The binder covers a mostly helical surface on a STAS/SEC14 domain-containing protein from Oceanicaulis, where exposed hydrophobic side chains sit among polar and charged ones, with loops along the edge. The binder is an antibody Fv, and residues are numbered sequentially along each chain (VH, VL and target), not by an antibody scheme.

Target: MTFTTRLDHAQRLVVFHGKEKLSQEELSQALKLFRDPDFPSDYDILNLFDEDIRVEINHDSIVSHAIERQRTLIEREPGRQLRSAFVAVPPALKALLDLWPLFFPETDGSLLIRFFDTLEEALAWLEREPFDVAALEDFPVQPL

Starting Fv: VH: QVQLQESGPGLVKPSETLSLTCTVSGFSSDKVADHWVRQAPGKGLEWLGVILGGSVTQYNTPFTSRLTISVDTSKNQFSLKLSSVTAADTAVYYCARMGIDGVLHWGQGTLVTVSS VL: EIVLTQSPDFQSVTPKEKVTITCRASQSIRKSLHWYQQKPDQSPKLLIKHASKLESGIPSRFSGSGSGTDFTLTINSLEAEDAATYYCQQNINMRLTFGQGTKLEIK

In silico complex, binder last:
């Protein structure tokens, strides 16, 4: 599996972890989760990436994904501003994600996005305690 | 402070191509959405299109066959070309830039008249 | 396409009165709604951003409210200089749309 999704219900946090590659397939799988009625719509989000992840998307992929992500927030409104933290994003992916905040202005109250070098910094910003990833509930990602 | 200035010919003949350039000062960034908007005399505002991050374009449906928006990053400029113009394309043309604050910063506008 | 419908199209008002202009979106745009004032031969001037945030330098008699599909611009105690056309604008998905405009005149 090219990414995993785990839930920390006690801290109301979703943990995405990209592993092998990030392609249109992985973006589509993430959108399906955001539309799944059993997936929490009002948790903050932590995005983790393996150091050697292959980036197989471009600017068009990010723009299309951002537009669809906006639609998921309208379809399943969280009732509060969500915080989405990105940790140790590889340079090639960071250059693409620079367009991402254009679709989520801080003042519209939907999604607040920040980039961090370390998990410690991200958790401090999210106001969450460290956790054991292996103890978190695995939310199954449907194969494509 | 971001400042935008439209430039180009004020008179264009029918069937020719309308060409405008917007010069931006104050910021050079690829984290922007650069828009063109027009307003026919006595009418409302009409969105023409956008170029995101200097590369991804989206056009308003009536203009998809006639409109091209492009960027010259070395000059911090973006441009509009509207082909096959008619008198209905007579309007004040505005460029506008949106940053991550989600707010448009407008140019002063330039009148383009389509006439023989 | 997200359609913005303003009401009224036109209003003739007496100074010092309260003016209310509405904007309705054809689908939810959350708070991605902005209000502009335009005087003849001028570019649009931002008044209210993100539904309710007053732009710097704009008089406090202007205010905005709403979220989702129904939005309101209010001018408390209208002044003569407020004679203009007012537009709402949305940008939830980078495809901008504008209301048809509301023209205010002073009696």
């Amino acid at each position: 599996m090219t990414f995993t999704t785990r839930l920390d219900h006690a801290q109301r946090l979703v943990v995405f972890h990209g592993k092998e590659k990030l392609s249109q397939e992985e973006l589509s799988q993430a959108l399906k989760l955001f539309r799944d009625p059993d997936f929490p719509s009002d948790y903050d989000i932590l995005n983790l990436f393996d150091e050697d992840i292959r980036v197989e998307i471009n600017h068009d992929s990010i723009v299309s994904h951002a537009i669809e992500r906006q639609r998921t927030l309208i379809e399943r409104e969280p009732g509060r501003q969500l915080r989405s933290a990105f940790v140790a994003v590889p340079p090639a992916l960071k250059a693409l994600l620079d367009l991402w905040p254009l679709f989520f202005p801080e003042t519209d109250g939907s999604l607040l996005i920040r980039f961090f070098d370390t998990l410690e910094e991200a958790l401090a910003w999210l106001e969450r305690e460290p956790f054991d990833v292996a103890a978190l509930e695995d939310f199954p990602v449907q194969p494509l | 402070q971001v400042q935008l200035q439209e430039s180009g010919p004020g008179l264009v003949k029918p069937s020719e191509t309308l060409s405008l350039t917007c010069t931006v000062s104050g910021f050079s960034s690829d984290k922007v959405a650069d828009h063109w908007v027009r307003q026919a005399p006595g009418k409302g505002l009409e969105w023409l299109g956008v170029i995101l991050g200097g590369s991804v374009t989206q056009y308003n449906t009536p203009f998809t066959s006639r409109l091209t928006i492009s960027v010259d990053t070395s000059k911090n400029q973006f441009s509009l070309k509207l082909s096959s113009v008619t008198a209905a394309d007579t309007a004040v043309y505005y460029c506008a830039r949106m940053g991550i604050d989600g707010v448009l910063h407008w140019g002063q506008g330039t009148l383009v008249t389509v006439s023989s | 396409e997200i359609v913005l419908t303003q009401s009224p199209d036109f209003q003739s008002v007496t100074p010092k009165e309260k003016v209310t202009i509405t904007c309705r979106a054809s689908q939810s745009i959350r708070k991605s709604l902005h209000w502009y004032q335009q005087k003849p031969d001028q570019s649009p001037k931002l008044l209210i951003k993100h539904a309710s945030k007053l732009e710097s330098g704009i008089p406090s008699r202007f205010s905005g409210s709403g979220s989702g599909t129904d939005f309101t611009l209010t001018i408390n105690s209208l002044e003569a200089e407020d004679a203009a056309t007012y537009y709402c604008q949305q940008n939830i998905n980078m495809r901008l749309t504008f209301g048809q405009g509301t023209k205010l005149e002073i009696k």

All structures and binding outcomes here were computed, and none was measured at the bench. Each design was made from the best one so far, called the template.

## Design 1: VL S32K

VL Ser32 in CDR-L1 only grazed target Asp108. With lysine there, predicted binding was weaker. No reliable pose emerged to explain why, but a nearby acid was evidently not enough to favor a positive charge.

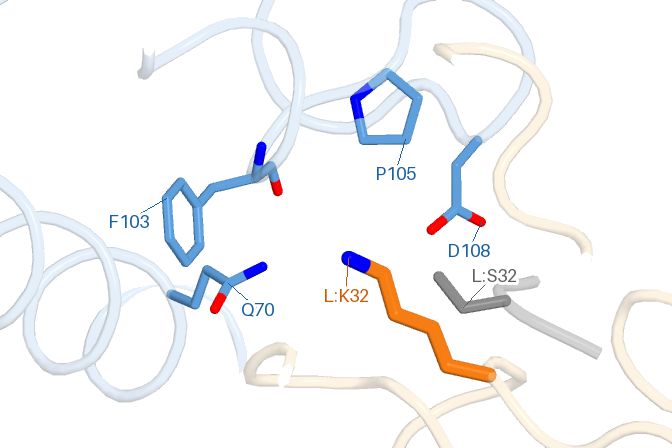
VL S32K near target Gln70, Phe103, Pro105 and Asp108, with the old side chain gray, the new one orange and target residues blue. These views use one predicted model apiece and draw its polar contacts as dashes; the discussion ignores those that don't recur across predictions.

## Design 2: VL R30K + K31E

In CDR-L1, VL Arg30 lay against target Ile74 and Ser110 and hydrogen-bonded to the Gly109 backbone, while VL Lys31 just reached target Asp108. The pair was predicted to impair binding severely, and the Fv could not be placed with confidence. Lysine may be a poor substitute for arginine's broad guanidinium group, or the glutamate may repel Asp108.

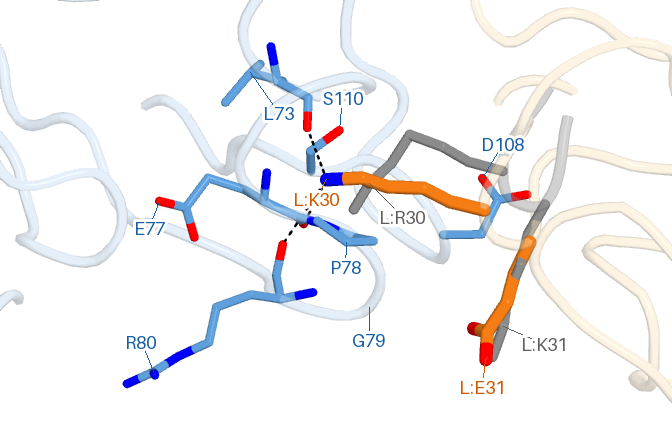
VL R30K + K31E near target Glu77, Arg80, Asp108 and Ser110.

## Design 3: VH K31Y

VH Lys31 in CDR-H1 rested on target Asp98 and formed a salt bridge with it, though it also sat near the like charge of target Lys94. The tyrosine variant was predicted to bind far more weakly and had no dependable pose. The salt bridge was probably worth more than any relief from that repulsion.

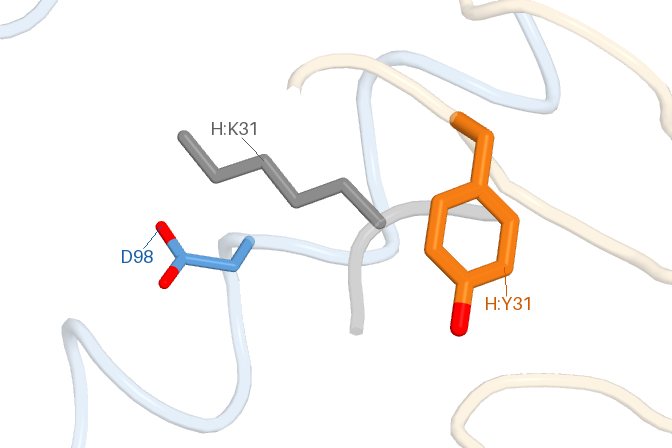
VH K31Y beside target Asp98, with the variant laid onto the template's pose.

## Design 4: VH L52F

VH Leu52 in CDR-H2 made only glancing contact with target Val63 and Phe103. Phenylalanine was predicted to be very harmful, so the starting Fv remained the template. The pose was uncertain, but a rigid ring may fit this hydrophobic spot poorly.

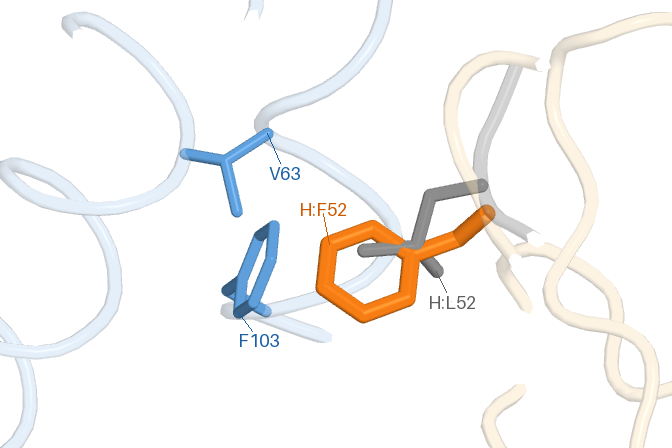
VH L52F with target Val63 and Phe103.

## Design 5: VH S55H + VL S28D

Both serines were marginal contacts: VH Ser55 in CDR-H2 with target His59, and VL Ser28 in CDR-L1 with target Ile74 and Glu77. Predicted binding was stronger, and this design became the template. VH His55 now packed against His59 and VL Asp28 against Ile74, while the backbone of VH Asp101 gained a hydrogen bond to target Thr107. Longer side chains plausibly closed small gaps, though neither change can be credited alone.

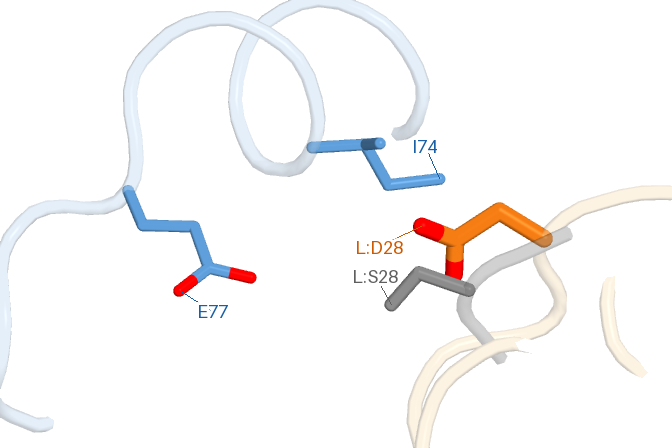
VL S28D with target Ile74 and Glu77.

## Design 6: VH V56R

VH Val56 in CDR-H2 sat against target His59 and Val63. Arginine made predicted binding much weaker and left no trustworthy pose. A compact nonpolar group likely suits this helix face better than a long, charged one.

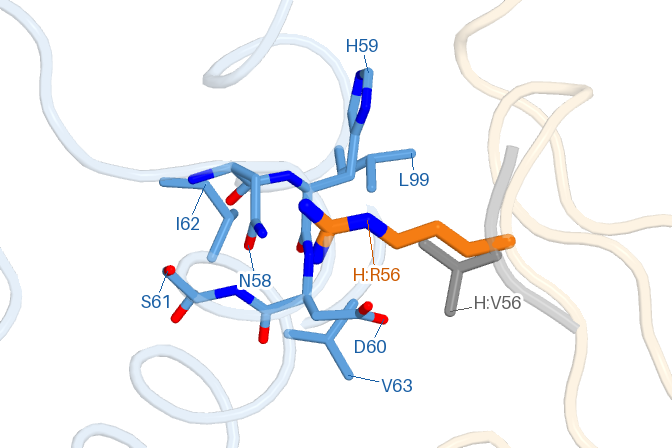
VH V56R laid onto the template's pose, near target His59, Asp60 and Val63.

## Design 7: VH L52I

In the current template, VH Leu52 packed against target Val63 and Phe103. Isoleucine was predicted to improve binding and was carried forward. It touched the same residues, and the bond from VH Asp101 to target Thr107 disappeared, so the contacts do not explain the gain. Branching closer to the backbone may simply fit better.

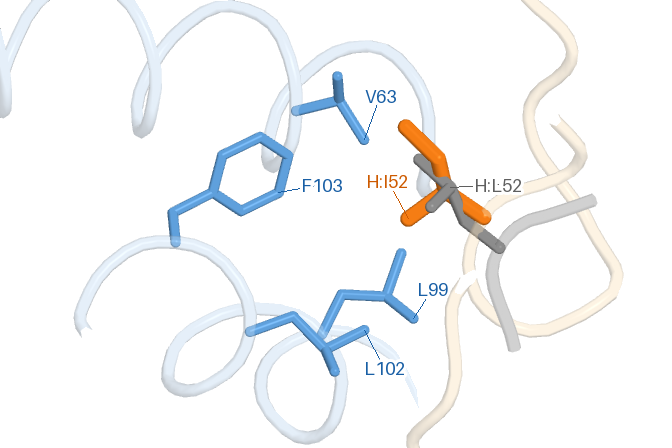
VH L52I among target Val63, Leu99, Leu102 and Phe103.

## Design 8: VH I52F

This change replaced the new VH Ile52, which lay on target Val63 and Phe103. The design was predicted to bind more weakly. The ring kept both contacts and reached target Leu99. Elsewhere, VL Arg30 gained a salt bridge to target Glu77, and VL Ile92 lost its backbone hydrogen bond to target Gln70. The extra bulk may have nudged the Fv into a poorer overall fit.

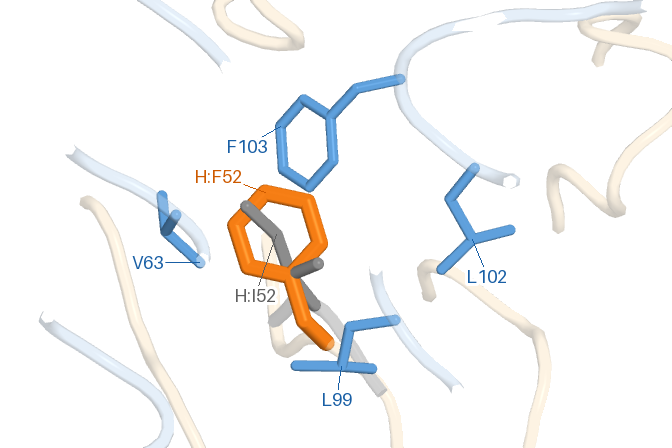
VH I52F among target Val63, Leu99, Leu102 and Phe103.

## Design 9: VL D28E + N93T

VL Asp28 leaned on target Ile74, and VL Asn93 in CDR-L3 brushed target Ile67 and Gln70. Together the changes were predicted to be harmful. VL Glu28 kept the Ile74 contact but brought its charge close to target Glu77, while VL Thr93 only skimmed Gln70. Repulsion is a plausible cause, although the threonine could also have contributed.

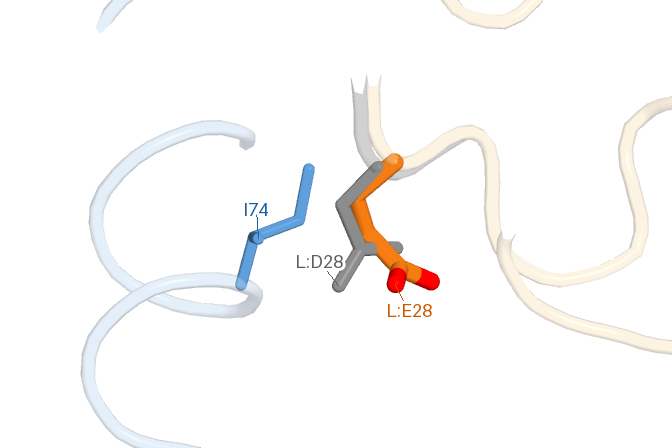
VL D28E beside target Ile74.

## Design 10: VL M94G

VL Met94 in CDR-L3 covered target Leu102 and Phe103. Removing its side chain was predicted to impair binding. Glycine scarcely reached Phe103, and new packing between VL Lys53 and target Thr107 apparently could not replace the lost hydrophobic contact.

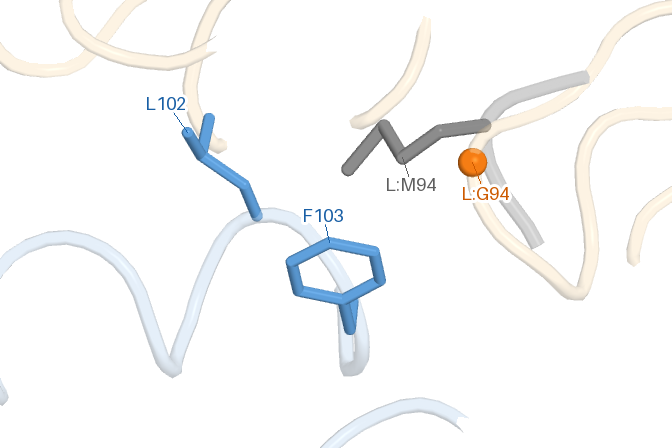
VL M94G with target Leu102 and Phe103.

## Design 11: VH V56R + VL D28W

VH Val56 contacted target His59, Asp60 and Val63, and VL Asp28 contacted target Ile74. Predicted binding was weaker with the pair. VH Arg56 kept Val63 and hydrogen-bonded to target Ser64. VL Trp28 spread over target Glu77 through Arg80 and Ser110, with a backbone hydrogen bond to Glu77.

Neighboring CDR-L1 residues gained contacts too, but VH Ile52 came off Val63 and VL Arg30 came off Ile74. This suggests that the new loop contacts were a poor trade for packing on the helices.

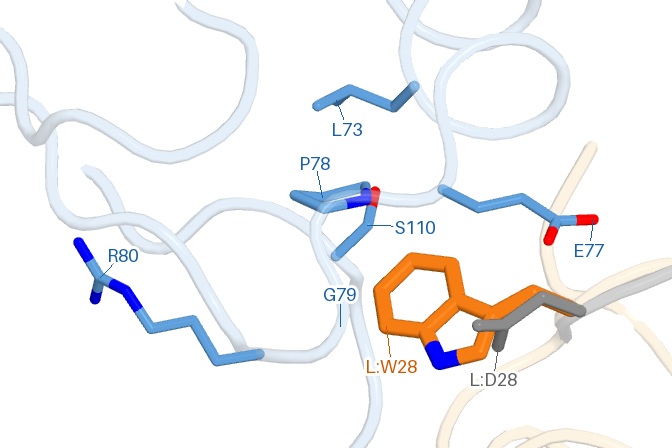
VL D28W near target Glu77, Pro78, Gly79, Arg80 and Ser110, with the template laid onto the new pose.

## Design 12: VH I52H + VL R30K

VH Ile52 packed against target Val63 and Phe103. VL Arg30 lay on target Ile74 and Ser110 and, in this template, hydrogen-bonded to the Asp108 backbone. The design was predicted to bind far more weakly, with no convincing pose. A polar ring on a hydrophobic patch and the loss of arginine's reach could each be responsible.

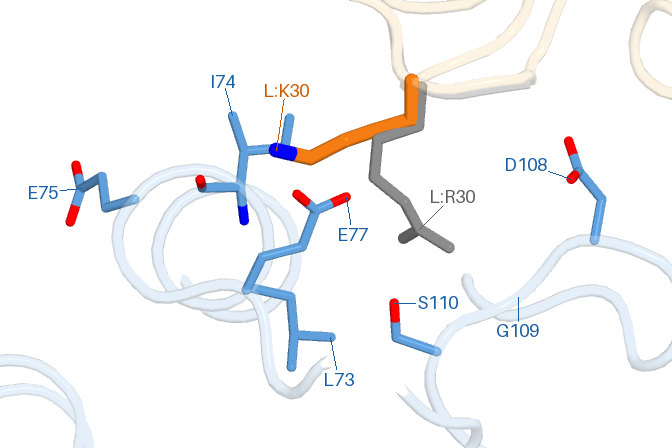
VL R30K laid onto the template's pose, near target Ile74, Glu77, Asp108 and Ser110.

## Design 13: VL N93F

VL Asn93 had only light contact with target Ile67 and Gln70. With phenylalanine, the Fv was predicted to bind far more tightly, and it became the template. The new residue packed along target Ile67, Gln70, Arg71 and Ile74, and a backbone hydrogen bond to Gln70 replaced the one from VL Ile92. VL His50 also settled against target Pro105. The ring probably buried nonpolar surface across successive helical turns, which the small, polar asparagine could not cover.

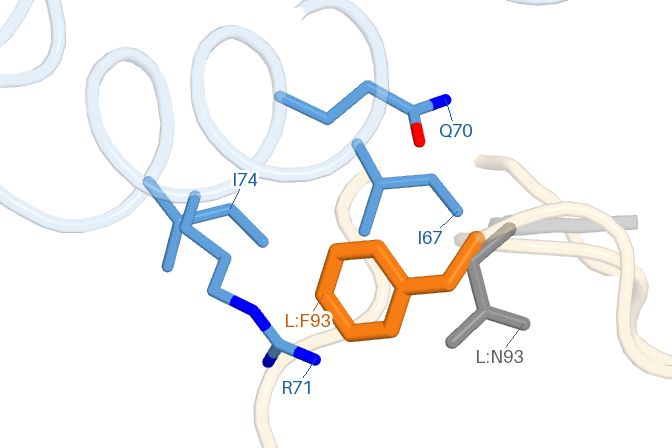
VL N93F with target Ile67, Gln70, Arg71 and Ile74.

## Design 14: VL K53E

VL Lys53 in CDR-L2 sat at the fringe, just touching target Thr107. Reversing its charge was predicted to be harmless but no real help, and the template kept lysine. Glutamate made the same faint contact, suggesting that charge matters little here.

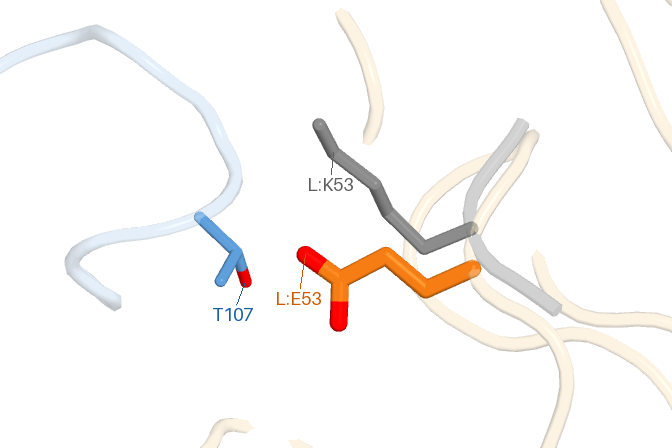
VL K53E beside target Thr107.

## Design 15: VH G102M

VH Gly102 in CDR-H3 was in slight contact with target Pro105. Methionine was predicted to impair binding. It packed against target Leu102 and Pro105, but VL His50 lost its packing on Pro105 and Thr107 and its hydrogen bond to Thr107. The added side chain seems to have displaced a more useful interaction.

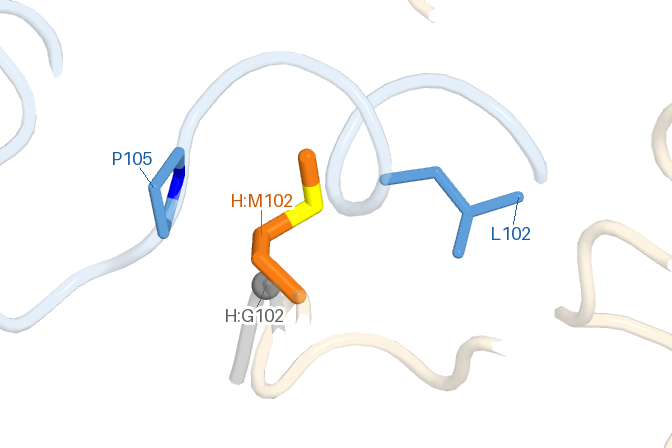
VH G102M with target Leu102 and Pro105.

## What the predictions favor

The best overall was design 13, carrying VH L52I + S55H and VL S28D + N93F. Its modelled interface was confident, and its predicted binding was far stronger than that of the starting Fv.

Final Fv: VH: QVQLQESGPGLVKPSETLSLTCTVSGFSSDKVADHWVRQAPGKGLEWLGVIIGGHVTQYNTPFTSRLTISVDTSKNQFSLKLSSVTAADTAVYYCARMGIDGVLHWGQGTLVTVSS VL: EIVLTQSPDFQSVTPKEKVTITCRASQDIRKSLHWYQQKPDQSPKLLIKHASKLESGIPSRFSGSGSGTDFTLTINSLEAEDAATYYCQQNIFMRLTFGQGTKLEIK

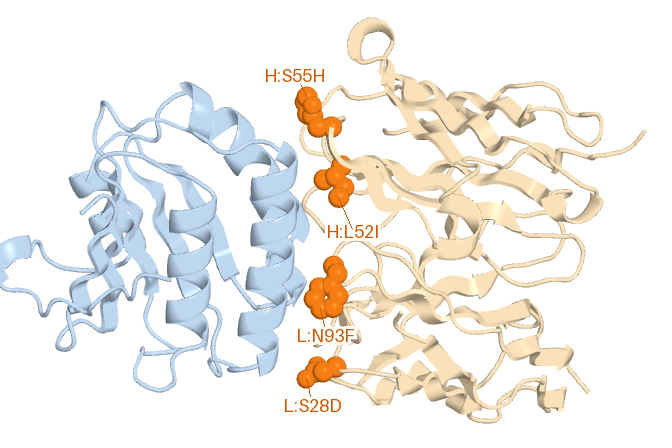
The final complex, with the target pale blue, the binder pale orange and side chains that differ from the start as orange spheres.

The predictions favor well-fitted hydrophobic coverage of the target's helices. The clearest case is phenylalanine at VL 93, lying between target Ile67 and Ile74. Isoleucine at VH 52 and valine at VH 56 suit the area around target Val63, while VL Met94 covers target Leu102 and Phe103. VH Ile100 also packs on target Pro101 and Leu102, though it was never varied.

Around that core, they favor VH Lys31 paired with target Asp98, and glycine at VH 102, which appears to let VL His50 reach target Pro105 and Thr107. VH His55 on target His59, VL Asp28 on target Ile74, and VL Arg30 on target Ile74, Glu77 and Ser110 also look worth keeping, although these positions were only changed in pairs.

They argue against a ring at VH 52, arginine at VH 56, lysine at VL 32 and stripping the side chain from VL 94. Bulk that gained contacts locally while disturbing packing elsewhere was predicted to weaken binding.